# An antibody Fv against a Geomonas YheU family protein

This site posed a problem of mixed chemistry: acidic side chains lay among aromatic and aliphatic ones, so a binder had to cover nonpolar surface while leaving carboxylates with polar partners. The target was a YheU family protein from Geomonas, possibly a single domain of it.

Target sequence: MIRQLDETDDLEMVDVPYDRLNTETLRSVISEFVTRDWDEMGFYHYTLDEKTDQVMAQLKSGKAKLVFDPLTNSCNIIPVT

Starting antibody Fv: VH: QVQLVESGPGLVQPSQSLSITCTVSGFSLTKNSVHWVRQSPGKGLEWLGVINFLGIADYNAAFISRLSITKDNSKSQVFFKMNSLQPNDTAVYYCDRSSKGILAMDYWGQGTLVTVSA VL: DVLMTQSPLSLPVSLGDQASISCRSSQTILTSTGNTYLEWYLQKPGQSPKLLIYKVSNRFYGVPDRFSGSGSGTDFTLKISRVEAEDLGVYYCFQFNDTSPTFGGGTKLEIK

Folding the sequences together gives this model.
Amino acid sequence: MIRQLDETDDLEMVDVPYDRLNTETLRSVISEFVTRDWDEMGFYHYTLDEKTDQVMAQLKSGKAKLVFDPLTNSCNIIPVT
Amino acid sequence: QVQLVESGPGLVQPSQSLSITCTVSGFSLTKNSVHWVRQSPGKGLEWLGVINFLGIADYNAAFISRLSITKDNSKSQVFFKMNSLQPNDTAVYYCDRSSKGILAMDYWGQGTLVTVSA
Amino acid sequence: DVLMTQSPLSLPVSLGDQASISCRSSQTILTSTGNTYLEWYLQKPGQSPKLLIYKVSNRFYGVPDRFSGSGSGTDFTLKISRVEAEDLGVYYCFQFNDTSPTFGGGTKLEIK
Repeated sequence: MIRQLDETDDLEMVDVPYDRLNTETLRSVISEFVTRDWDEMGFYHYTLDEKTDQVMAQLKSGKAKLVFDPLTNSCNIIPVT
Repeated sequence: QVQLVESGPGLVQPSQSLSITCTVSGFSLTKNSVHWVRQSPGKGLEWLGVINFLGIADYNAAFISRLSITKDNSKSQVFFKMNSLQPNDTAVYYCDRSSKGILAMDYWGQGTLVTVSA
Repeated sequence: DVLMTQSPLSLPVSLGDQASISCRSSQTILTSTGNTYLEWYLQKPGQSPKLLIYKVSNRFYGVPDRFSGSGSGTDFTLKISRVEAEDLGVYYCFQFNDTSPTFGGGTKLEIK
């Protein structure tokens, strides 16, 4: 057996219901996430606040969810499949 | 094993809408972005837009008023819709993948020719 | 929009020659995070474009080391140290940054 896929790290993420955070804290979490992924193609149309609003809309619509990643000790936002 | 395949109508009448479906395999739409590019003899290659892993789309400013990109992660499909086509929209339309580590269009479909009758 | 101007439009070579293709942007290619996303693509006849170089100088997986990219600011170059028959086709530069992504107009590498 040469190597197993390291898929268990993805399964260790903890769901965080976004509506358990107050609005100020939630926006800060989303802004930090957006800043980490700032270099996405086509971003020139949008400011940090606009990108944060777009991600907030995905959370509120249920198309994305907030998770805590214990390996990086940070929050991520991932799509709901 | 990464593959993208565009499926479109071939011929479109002026002022009508164009719909193209990009079907992907060998990677997940929940972890990758998909871009759309077209190629025409008069204008060369033009970047049209992108939909990211979260389902957020962004568009070339010249097309933003008439272009919509959406997807269905569970079907591994990305949908391209462009309104108000004119003959100068005749081109080969591509979908292509971008991954987070490279942030470049590393795998392309073979493209689909769309002709808008004169 | 950032205009990407390639030169020459056509580059006739003999096999084994070095080839040099220029791409000039109308403004500095630099993201707010300090990255330069300048890419090179090759389109062979009848095929889709294929990625060669990303972030100015990084070869994509499987690209031979006879291809090298360089440059900064507004001036970028793709070099092929020894042209082979499979290298013939049209080369495109491409940029994205805080503005709309744009392609260059292409450079056709062809046999003399």

All structures and binding changes here were a computational model's predictions, not observations. Numbering runs sequentially along each chain. Residues labelled heavy-chain or light-chain, and all mutations, belong to the antibody; the others belong to the target. Each mutant was compared with the working design, the best one up to that point.

## The CDR-H2 contacts

The first mutant was heavy-chain Ile56Thr/Tyr59Trp. The isoleucine had packed against target Gln54, Val55 and Gln58, while the tyrosine grazed His45. The predicted effect was negative. The threonine retained only Gln54, and the tryptophan merely brushed His45 and Tyr46. Lost packing on the helix was a plausible cause, though neither mutation was tested alone.

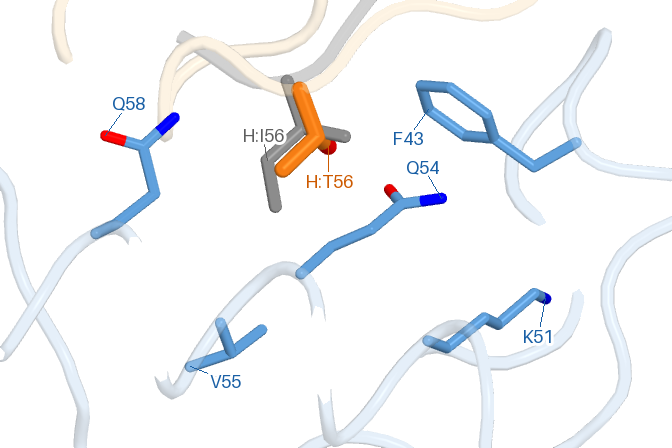
Heavy-chain Ile56Thr near target Gln54, Val55 and Gln58, with the old side chain gray, the new one orange and target residues blue. Dashes in these pictures mark polar contacts in a single prediction; the text goes by what most predictions agree on, which may be fewer bonds.

Heavy-chain Phe53Ile was paired with light-chain Phe94Val. The former phenylalanine had skimmed target Phe33, Asp37, Glu40, Ile77 and Pro79; the latter had no stable contact. Predicted binding hardly moved. The isoleucine grazed only Pro79, the valine made no lasting contact, and heavy-chain Asp58 gained a hydrogen bond to the His45 backbone. Apparently neither ring had been essential.

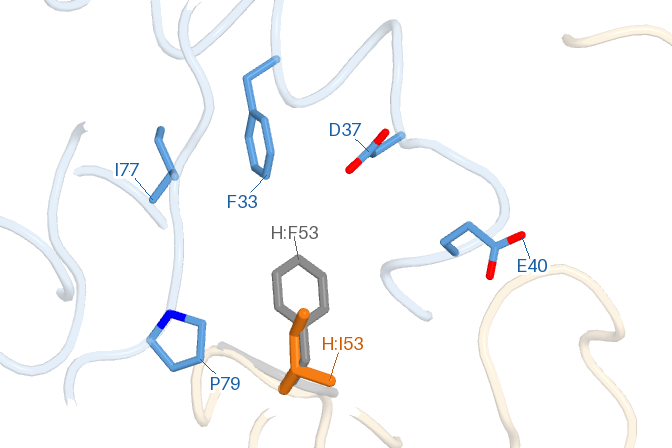
Heavy-chain Phe53Ile with target Phe33, Asp37, Glu40, Ile77 and Pro79.

Heavy-chain Leu54Arg replaced a leucine that rested on target Phe33, Ile77, Ile78 and Pro79 and hydrogen-bonded through its backbone to Gln58. A large predicted loss followed. The complex could not be modelled reliably, but a long, charged side chain probably suited this hydrophobic patch poorly.

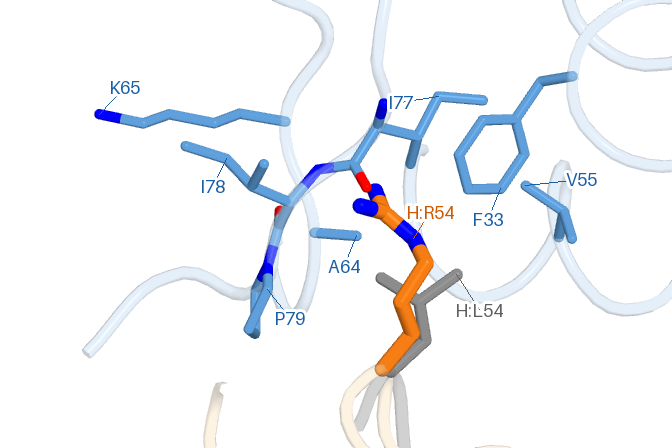
Heavy-chain Leu54Arg, overlaid on the earlier design's pose, with target Phe33, Ile77, Ile78 and Pro79.

## Around target Trp38, Asp39 and Glu40

In light-chain Ser32Ile/Phe96Lys, the serine had hydrogen-bonded to target Trp38 and the phenylalanine had lacked a steady partner. The pair was predicted to stabilize the complex and became the working design. The isoleucine packed on Trp38, the lysine lay against Tyr44, and light-chain Ser100 gained a hydrogen bond to His45. Covering either aromatic ring could have helped.

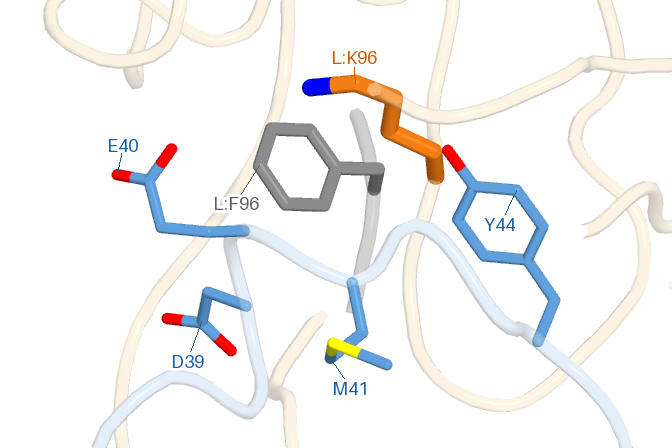
Light-chain Phe96Lys with target Asp39, Glu40, Met41 and Tyr44.

Heavy-chain Ala57Glu came with light-chain Tyr37Glu. The alanine had brushed target Tyr46, and the tyrosine had both packed against and hydrogen-bonded to Asp39. The result was a predicted loss. The heavy-chain glutamate found no partner, while the light-chain one sat near Asp39, suggesting repulsion between carboxylates.

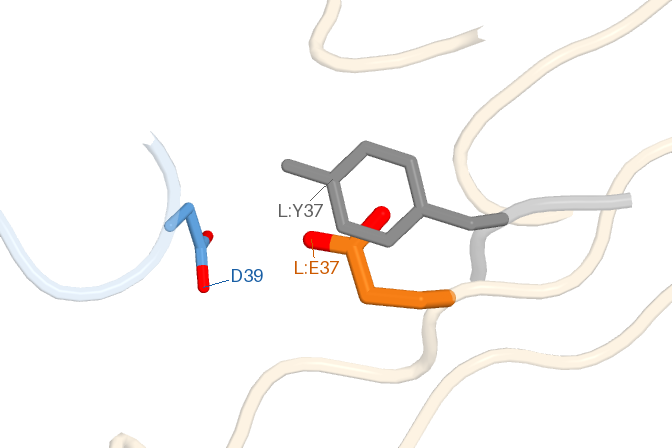
Light-chain Tyr37Glu beside target Asp39.

Heavy-chain Lys100Arg exchanged a lysine that lay against target Glu40. The predicted effect was neutral, and the lysine was retained. Arginine packed on the same glutamate, offering the same charge with no new interaction in this model.

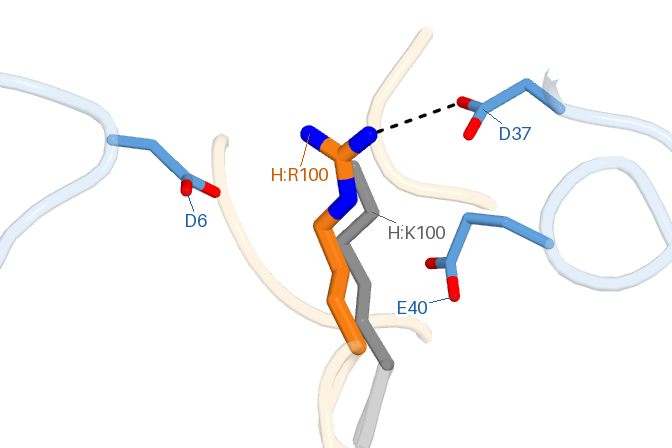
Heavy-chain Lys100Arg with target Asp6, Asp37 and Glu40.

## CDR-H2 and its neighbours

Heavy-chain Phe53Gly/Leu54Phe altered adjacent residues. The phenylalanine had packed on target Met41 and Pro79; the leucine also touched Met41, alongside its earlier contacts. This mutant was predicted to destabilize the complex severely. The new ring covered the hydrophobic patch and reached Ala64, but the backbone bond to Gln58 vanished, the glycine only grazed Pro79, and heavy-chain Thr30 left Pro79. Extra bulk or a more flexible loop may have disturbed the fit.

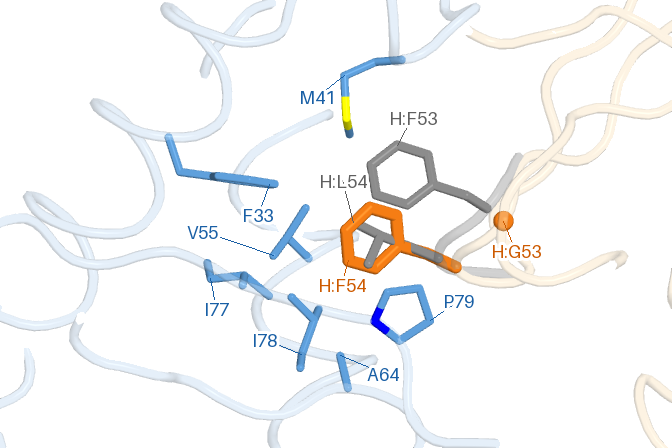
Heavy-chain Phe53Gly/Leu54Phe with target Phe33, Met41, Ala64, Ile77, Ile78 and Pro79.

Heavy-chain Phe53Tyr, at that same ring on target Met41 and Pro79, was combined with light-chain Asn97Ser, whose asparagine skimmed Tyr44. The predicted effect was positive, and both were carried forward. The tyrosine hydrogen-bonded to Asp37, the serine still skimmed Tyr44, and heavy-chain Leu54 lost its Met41 contact. A hydroxyl reaching the carboxylate was the likeliest explanation, although the serine's share was unknown.

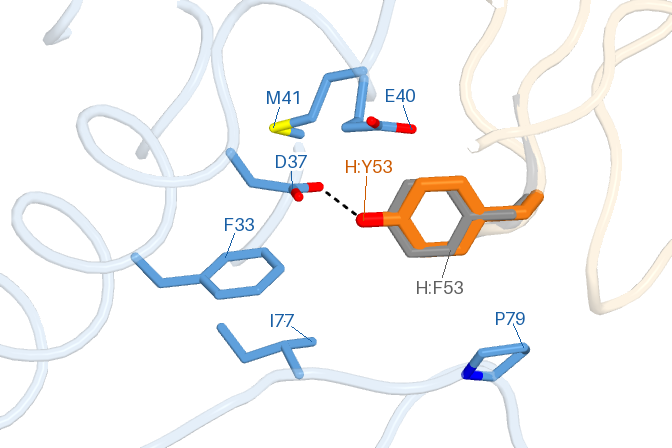
Heavy-chain Phe53Tyr with target Asp37, Met41 and Pro79.

Heavy-chain Ala57Pro and light-chain Thr31Ser changed residues in glancing contact with target Tyr46 and Asp39, respectively. No appreciable gain or loss was predicted. Both stayed peripheral, the proline also brushing Phe43, which may explain the tolerance. Light-chain Ser100 added a backbone hydrogen bond to His45.

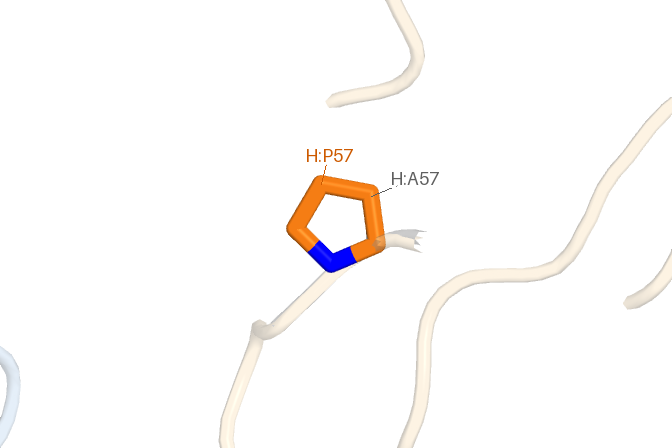
Heavy-chain Ala57Pro, with no target residue close enough to be drawn.

## CDR-H3 and the light chain at the acidic stretch

Heavy-chain Lys100His accompanied light-chain Asp98Ser. The lysine had packed on target Glu40, and the aspartate had hydrogen-bonded to Trp38. Predicted binding stayed level. The histidine and the heavy-chain Gly101 backbone both hydrogen-bonded to Glu40, while the serine only brushed Tyr44 and His45. Gains and losses may have cancelled.

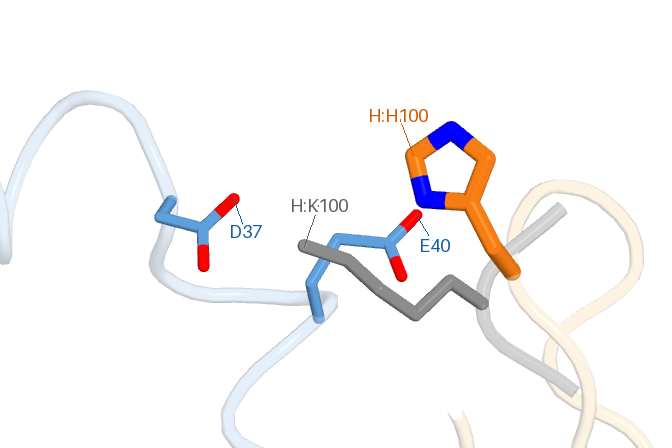
Heavy-chain Lys100His with target Asp37 and Glu40.

Light-chain Tyr37Phe/Asp98Glu altered the residues hydrogen-bonded to target Asp39 and Trp38, respectively. The predicted effect was negligible. Both bonds disappeared, but the phenylalanine still packed on Asp39, and light-chain Ser100 gained a backbone bond to His45. The tyrosine's hydroxyl thus seemed dispensable when a neutral ring remained.

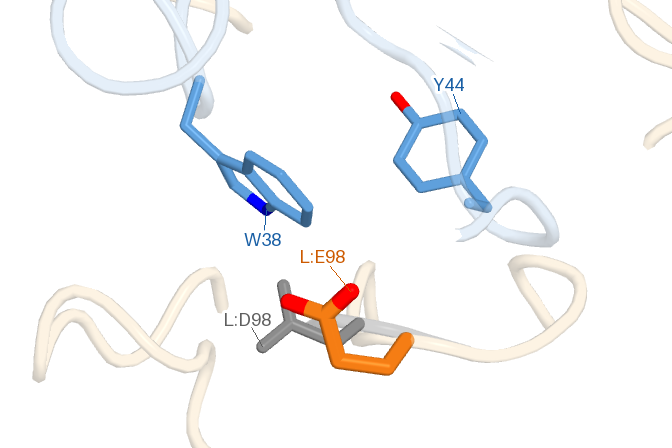
Light-chain Asp98Glu with target Trp38 and Tyr44.

Heavy-chain Leu103Val shortened a side chain resting on target Asp39 and Glu40. The complex was predicted to be about as stable as before. Valine barely reached either residue, but new interactions perhaps compensated: heavy-chain Lys100 formed a salt bridge with Asp37, heavy-chain Gly101 bonded to Glu40, and light-chain Thr31 to Asp39.

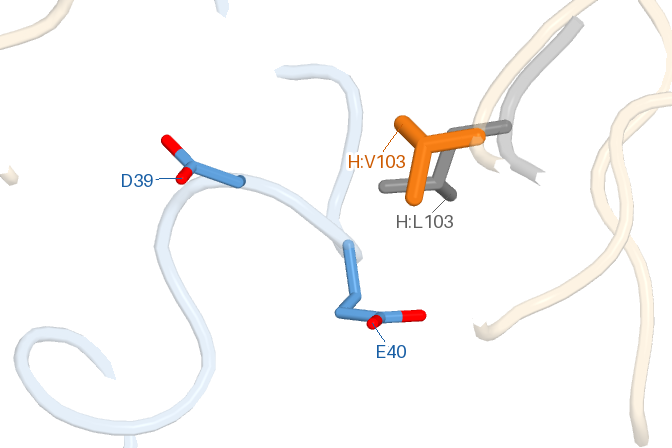
Heavy-chain Leu103Val with target Asp39 and Glu40.

Heavy-chain Ser33Thr/Leu103Glu changed that leucine again, along with a serine that grazed target Glu40. Here the predicted effect was negative. The threonine kept the light contact, and light-chain Thr31 bonded to Asp39, but the glutamate pressed against Glu40. Since valine had been tolerated, like-charge repulsion was a better explanation than losing the leucine.

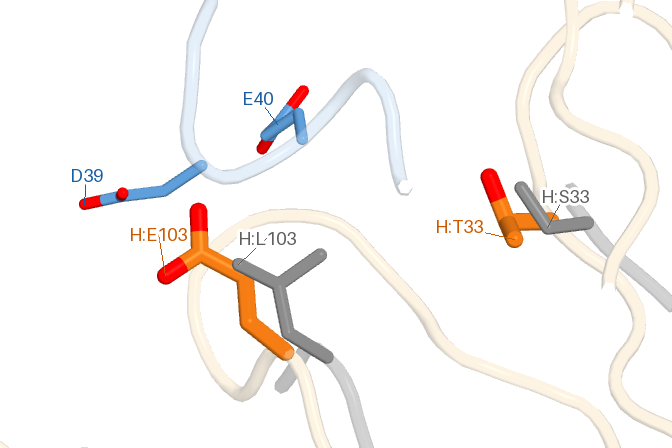
Heavy-chain Ser33Thr/Leu103Glu with target Asp39 and Glu40.

Heavy-chain Lys100Arg was tried again, with the lysine still against target Glu40 but heavy-chain Tyr53 and light-chain Ser97 now present. It gave a predicted gain and entered the working design. Arginine formed salt bridges with Asp37 and Glu40 and packed on Ile2, while the heavy-chain Gly101 backbone bonded to Glu40. Its broad guanidinium group could span both carboxylates. Given the earlier neutral result, the benefit may have depended on context, perhaps on the tyrosine holding Asp37 in place.

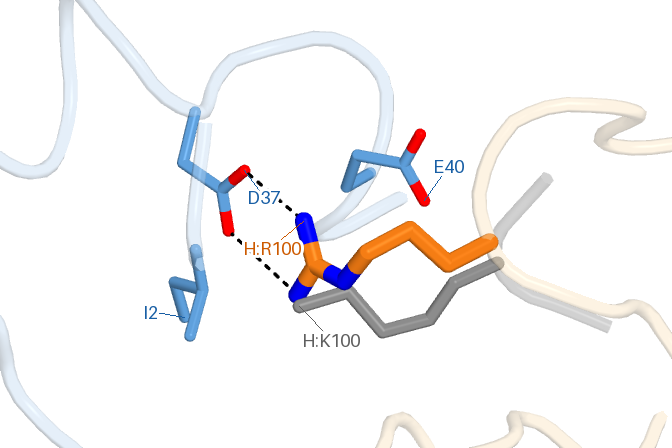
Heavy-chain Lys100Arg with target Ile2, Asp37 and Glu40.

Heavy-chain Tyr59Trp/Arg100Thr replaced that bridging arginine and the tyrosine skimming target His45. The combination was predicted to destabilize the complex. Threonine scarcely reached Glu40, tryptophan still only skimmed His45, and heavy-chain Asp58 lost its packing on Phe43. The missing salt bridges were the probable cause, though Tyr59Trp had now appeared in two unfavorable pairs and could have contributed.

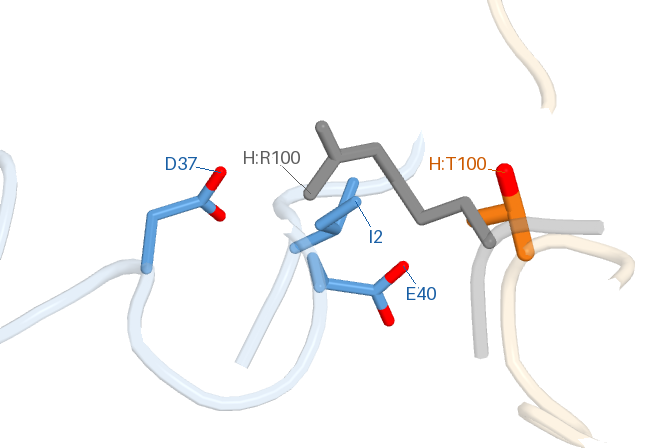
Heavy-chain Arg100Thr with target Ile2, Asp37 and Glu40.

Light-chain Thr31Arg lengthened a residue at the edge of target Asp39. Predicted binding was essentially unchanged, and the threonine stayed. Arginine formed a salt bridge with Asp39, packed on Tyr44 and hydrogen-bonded to the Phe43 backbone, but also approached Lys51. That nearby positive charge may have offset the new attractions.

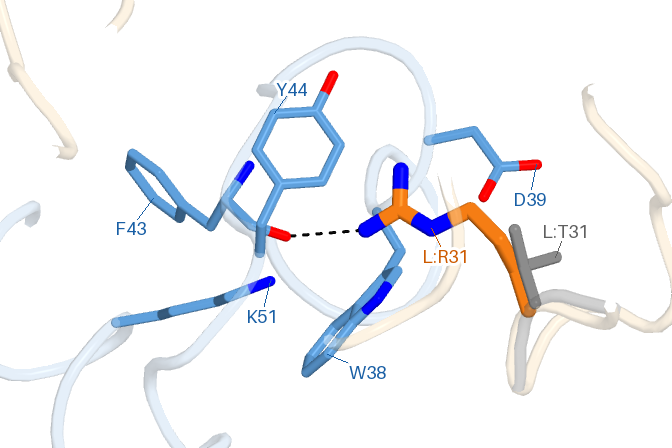
Light-chain Thr31Arg with target Asp39, Phe43, Tyr44 and Lys51.

## The Ile77–Pro79 strand and CDR-L3

Heavy-chain Leu54Tyr was joined by light-chain Asp98Tyr. The leucine had packed on target Ile77, Ile78 and Pro79, with its backbone bonded to Gln58; the aspartate now only brushed Trp38, Tyr44 and His45. The predicted effect was strongly negative. No dependable pose emerged, so contacts could not explain it, though a bulky ring in the leucine's place was again suspect.

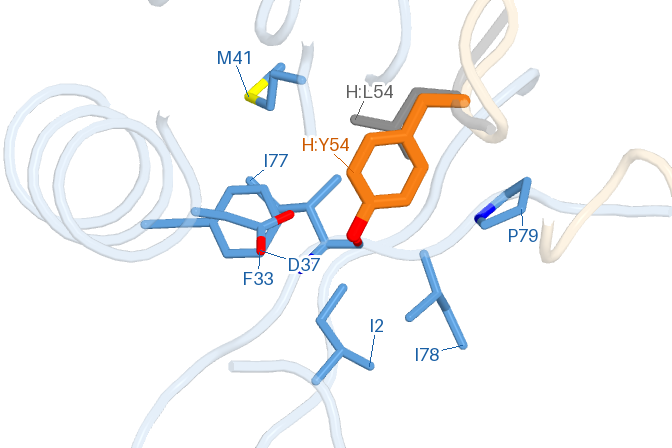
Heavy-chain Leu54Tyr, overlaid on the earlier design's pose, with target Phe33, Ile77, Ile78 and Pro79.

Heavy-chain Leu54Thr changed the same leucine, together with light-chain Ser100Lys at a serine grazing target Tyr44. The predicted loss was large. Threonine barely reached Gln58, Ile77 and Pro79, and heavy-chain Gly101 lost its bond to Glu40. The lysine packed on Tyr44, and light-chain Thr31 and Asp98 gained hydrogen bonds, but these apparently could not replace the hydrophobic packing.

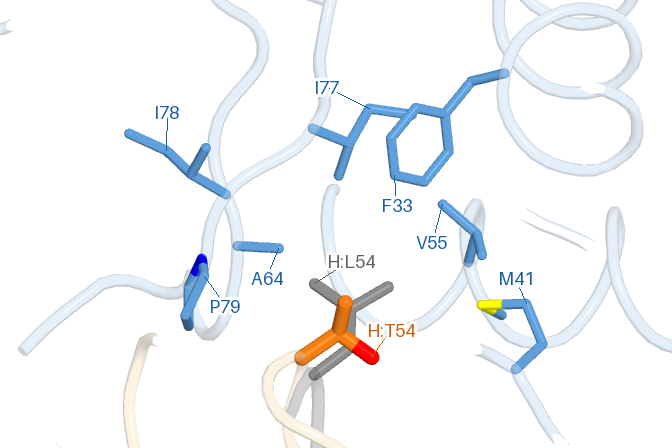
Heavy-chain Leu54Thr with target Phe33, Ile77, Ile78 and Pro79.

## What the target wants from a binder

The best design overall carried heavy-chain Phe53Tyr/Lys100Arg and light-chain Ser32Ile/Phe96Lys/Asn97Ser. Its interface was modelled with confidence and showed a large predicted gain over the start.

Final antibody Fv: VH: QVQLVESGPGLVQPSQSLSITCTVSGFSLTKNSVHWVRQSPGKGLEWLGVINYLGIADYNAAFISRLSITKDNSKSQVFFKMNSLQPNDTAVYYCDRSSRGILAMDYWGQGTLVTVSA VL: DVLMTQSPLSLPVSLGDQASISCRSSQTILTITGNTYLEWYLQKPGQSPKLLIYKVSNRFYGVPDRFSGSGSGTDFTLKISRVEAEDLGVYYCFQKSDTSPTFGGGTKLEIK

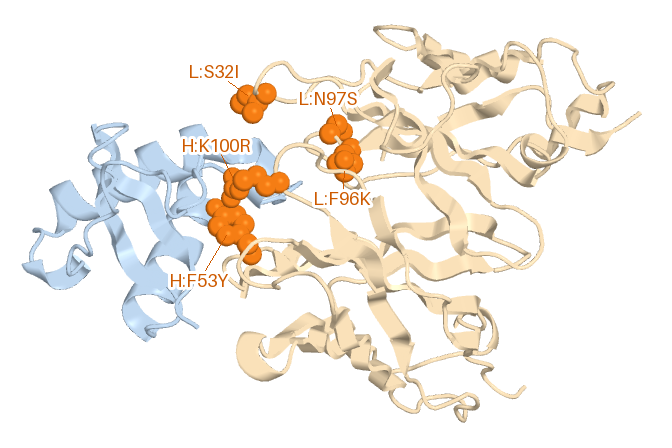
The whole final complex, with the target pale blue, the antibody pale orange and side chains that differ from the start as orange spheres.

The predictions favored a medium-sized aliphatic residue, heavy-chain Leu54, against target Ile77, Ile78 and Pro79. Every mutant with a charged, aromatic or small polar replacement suffered a large predicted loss, although only arginine was tested alone. Heavy-chain Ile56 appeared to supply similar packing on the helix around Val55.

At target Asp37 and Glu40, the predictions favored a hydrogen-bond donor and a far-reaching cation together: heavy-chain Tyr53 and Arg100. Target Asp39 was held by neutral donors, light-chain Thr33, Asn35 and Tyr37, though the last could spare its hydroxyl. Light-chain Ile32 and Lys96, favored as a pair, laid aliphatic surface on target Trp38 and Tyr44.

The predictions argued against disturbing heavy-chain Leu54 and against acidic residues facing Asp39 or Glu40, as at light-chain position 37 and heavy-chain position 103. Even an added salt bridge brought no predicted gain when its cation also lay near target Lys51.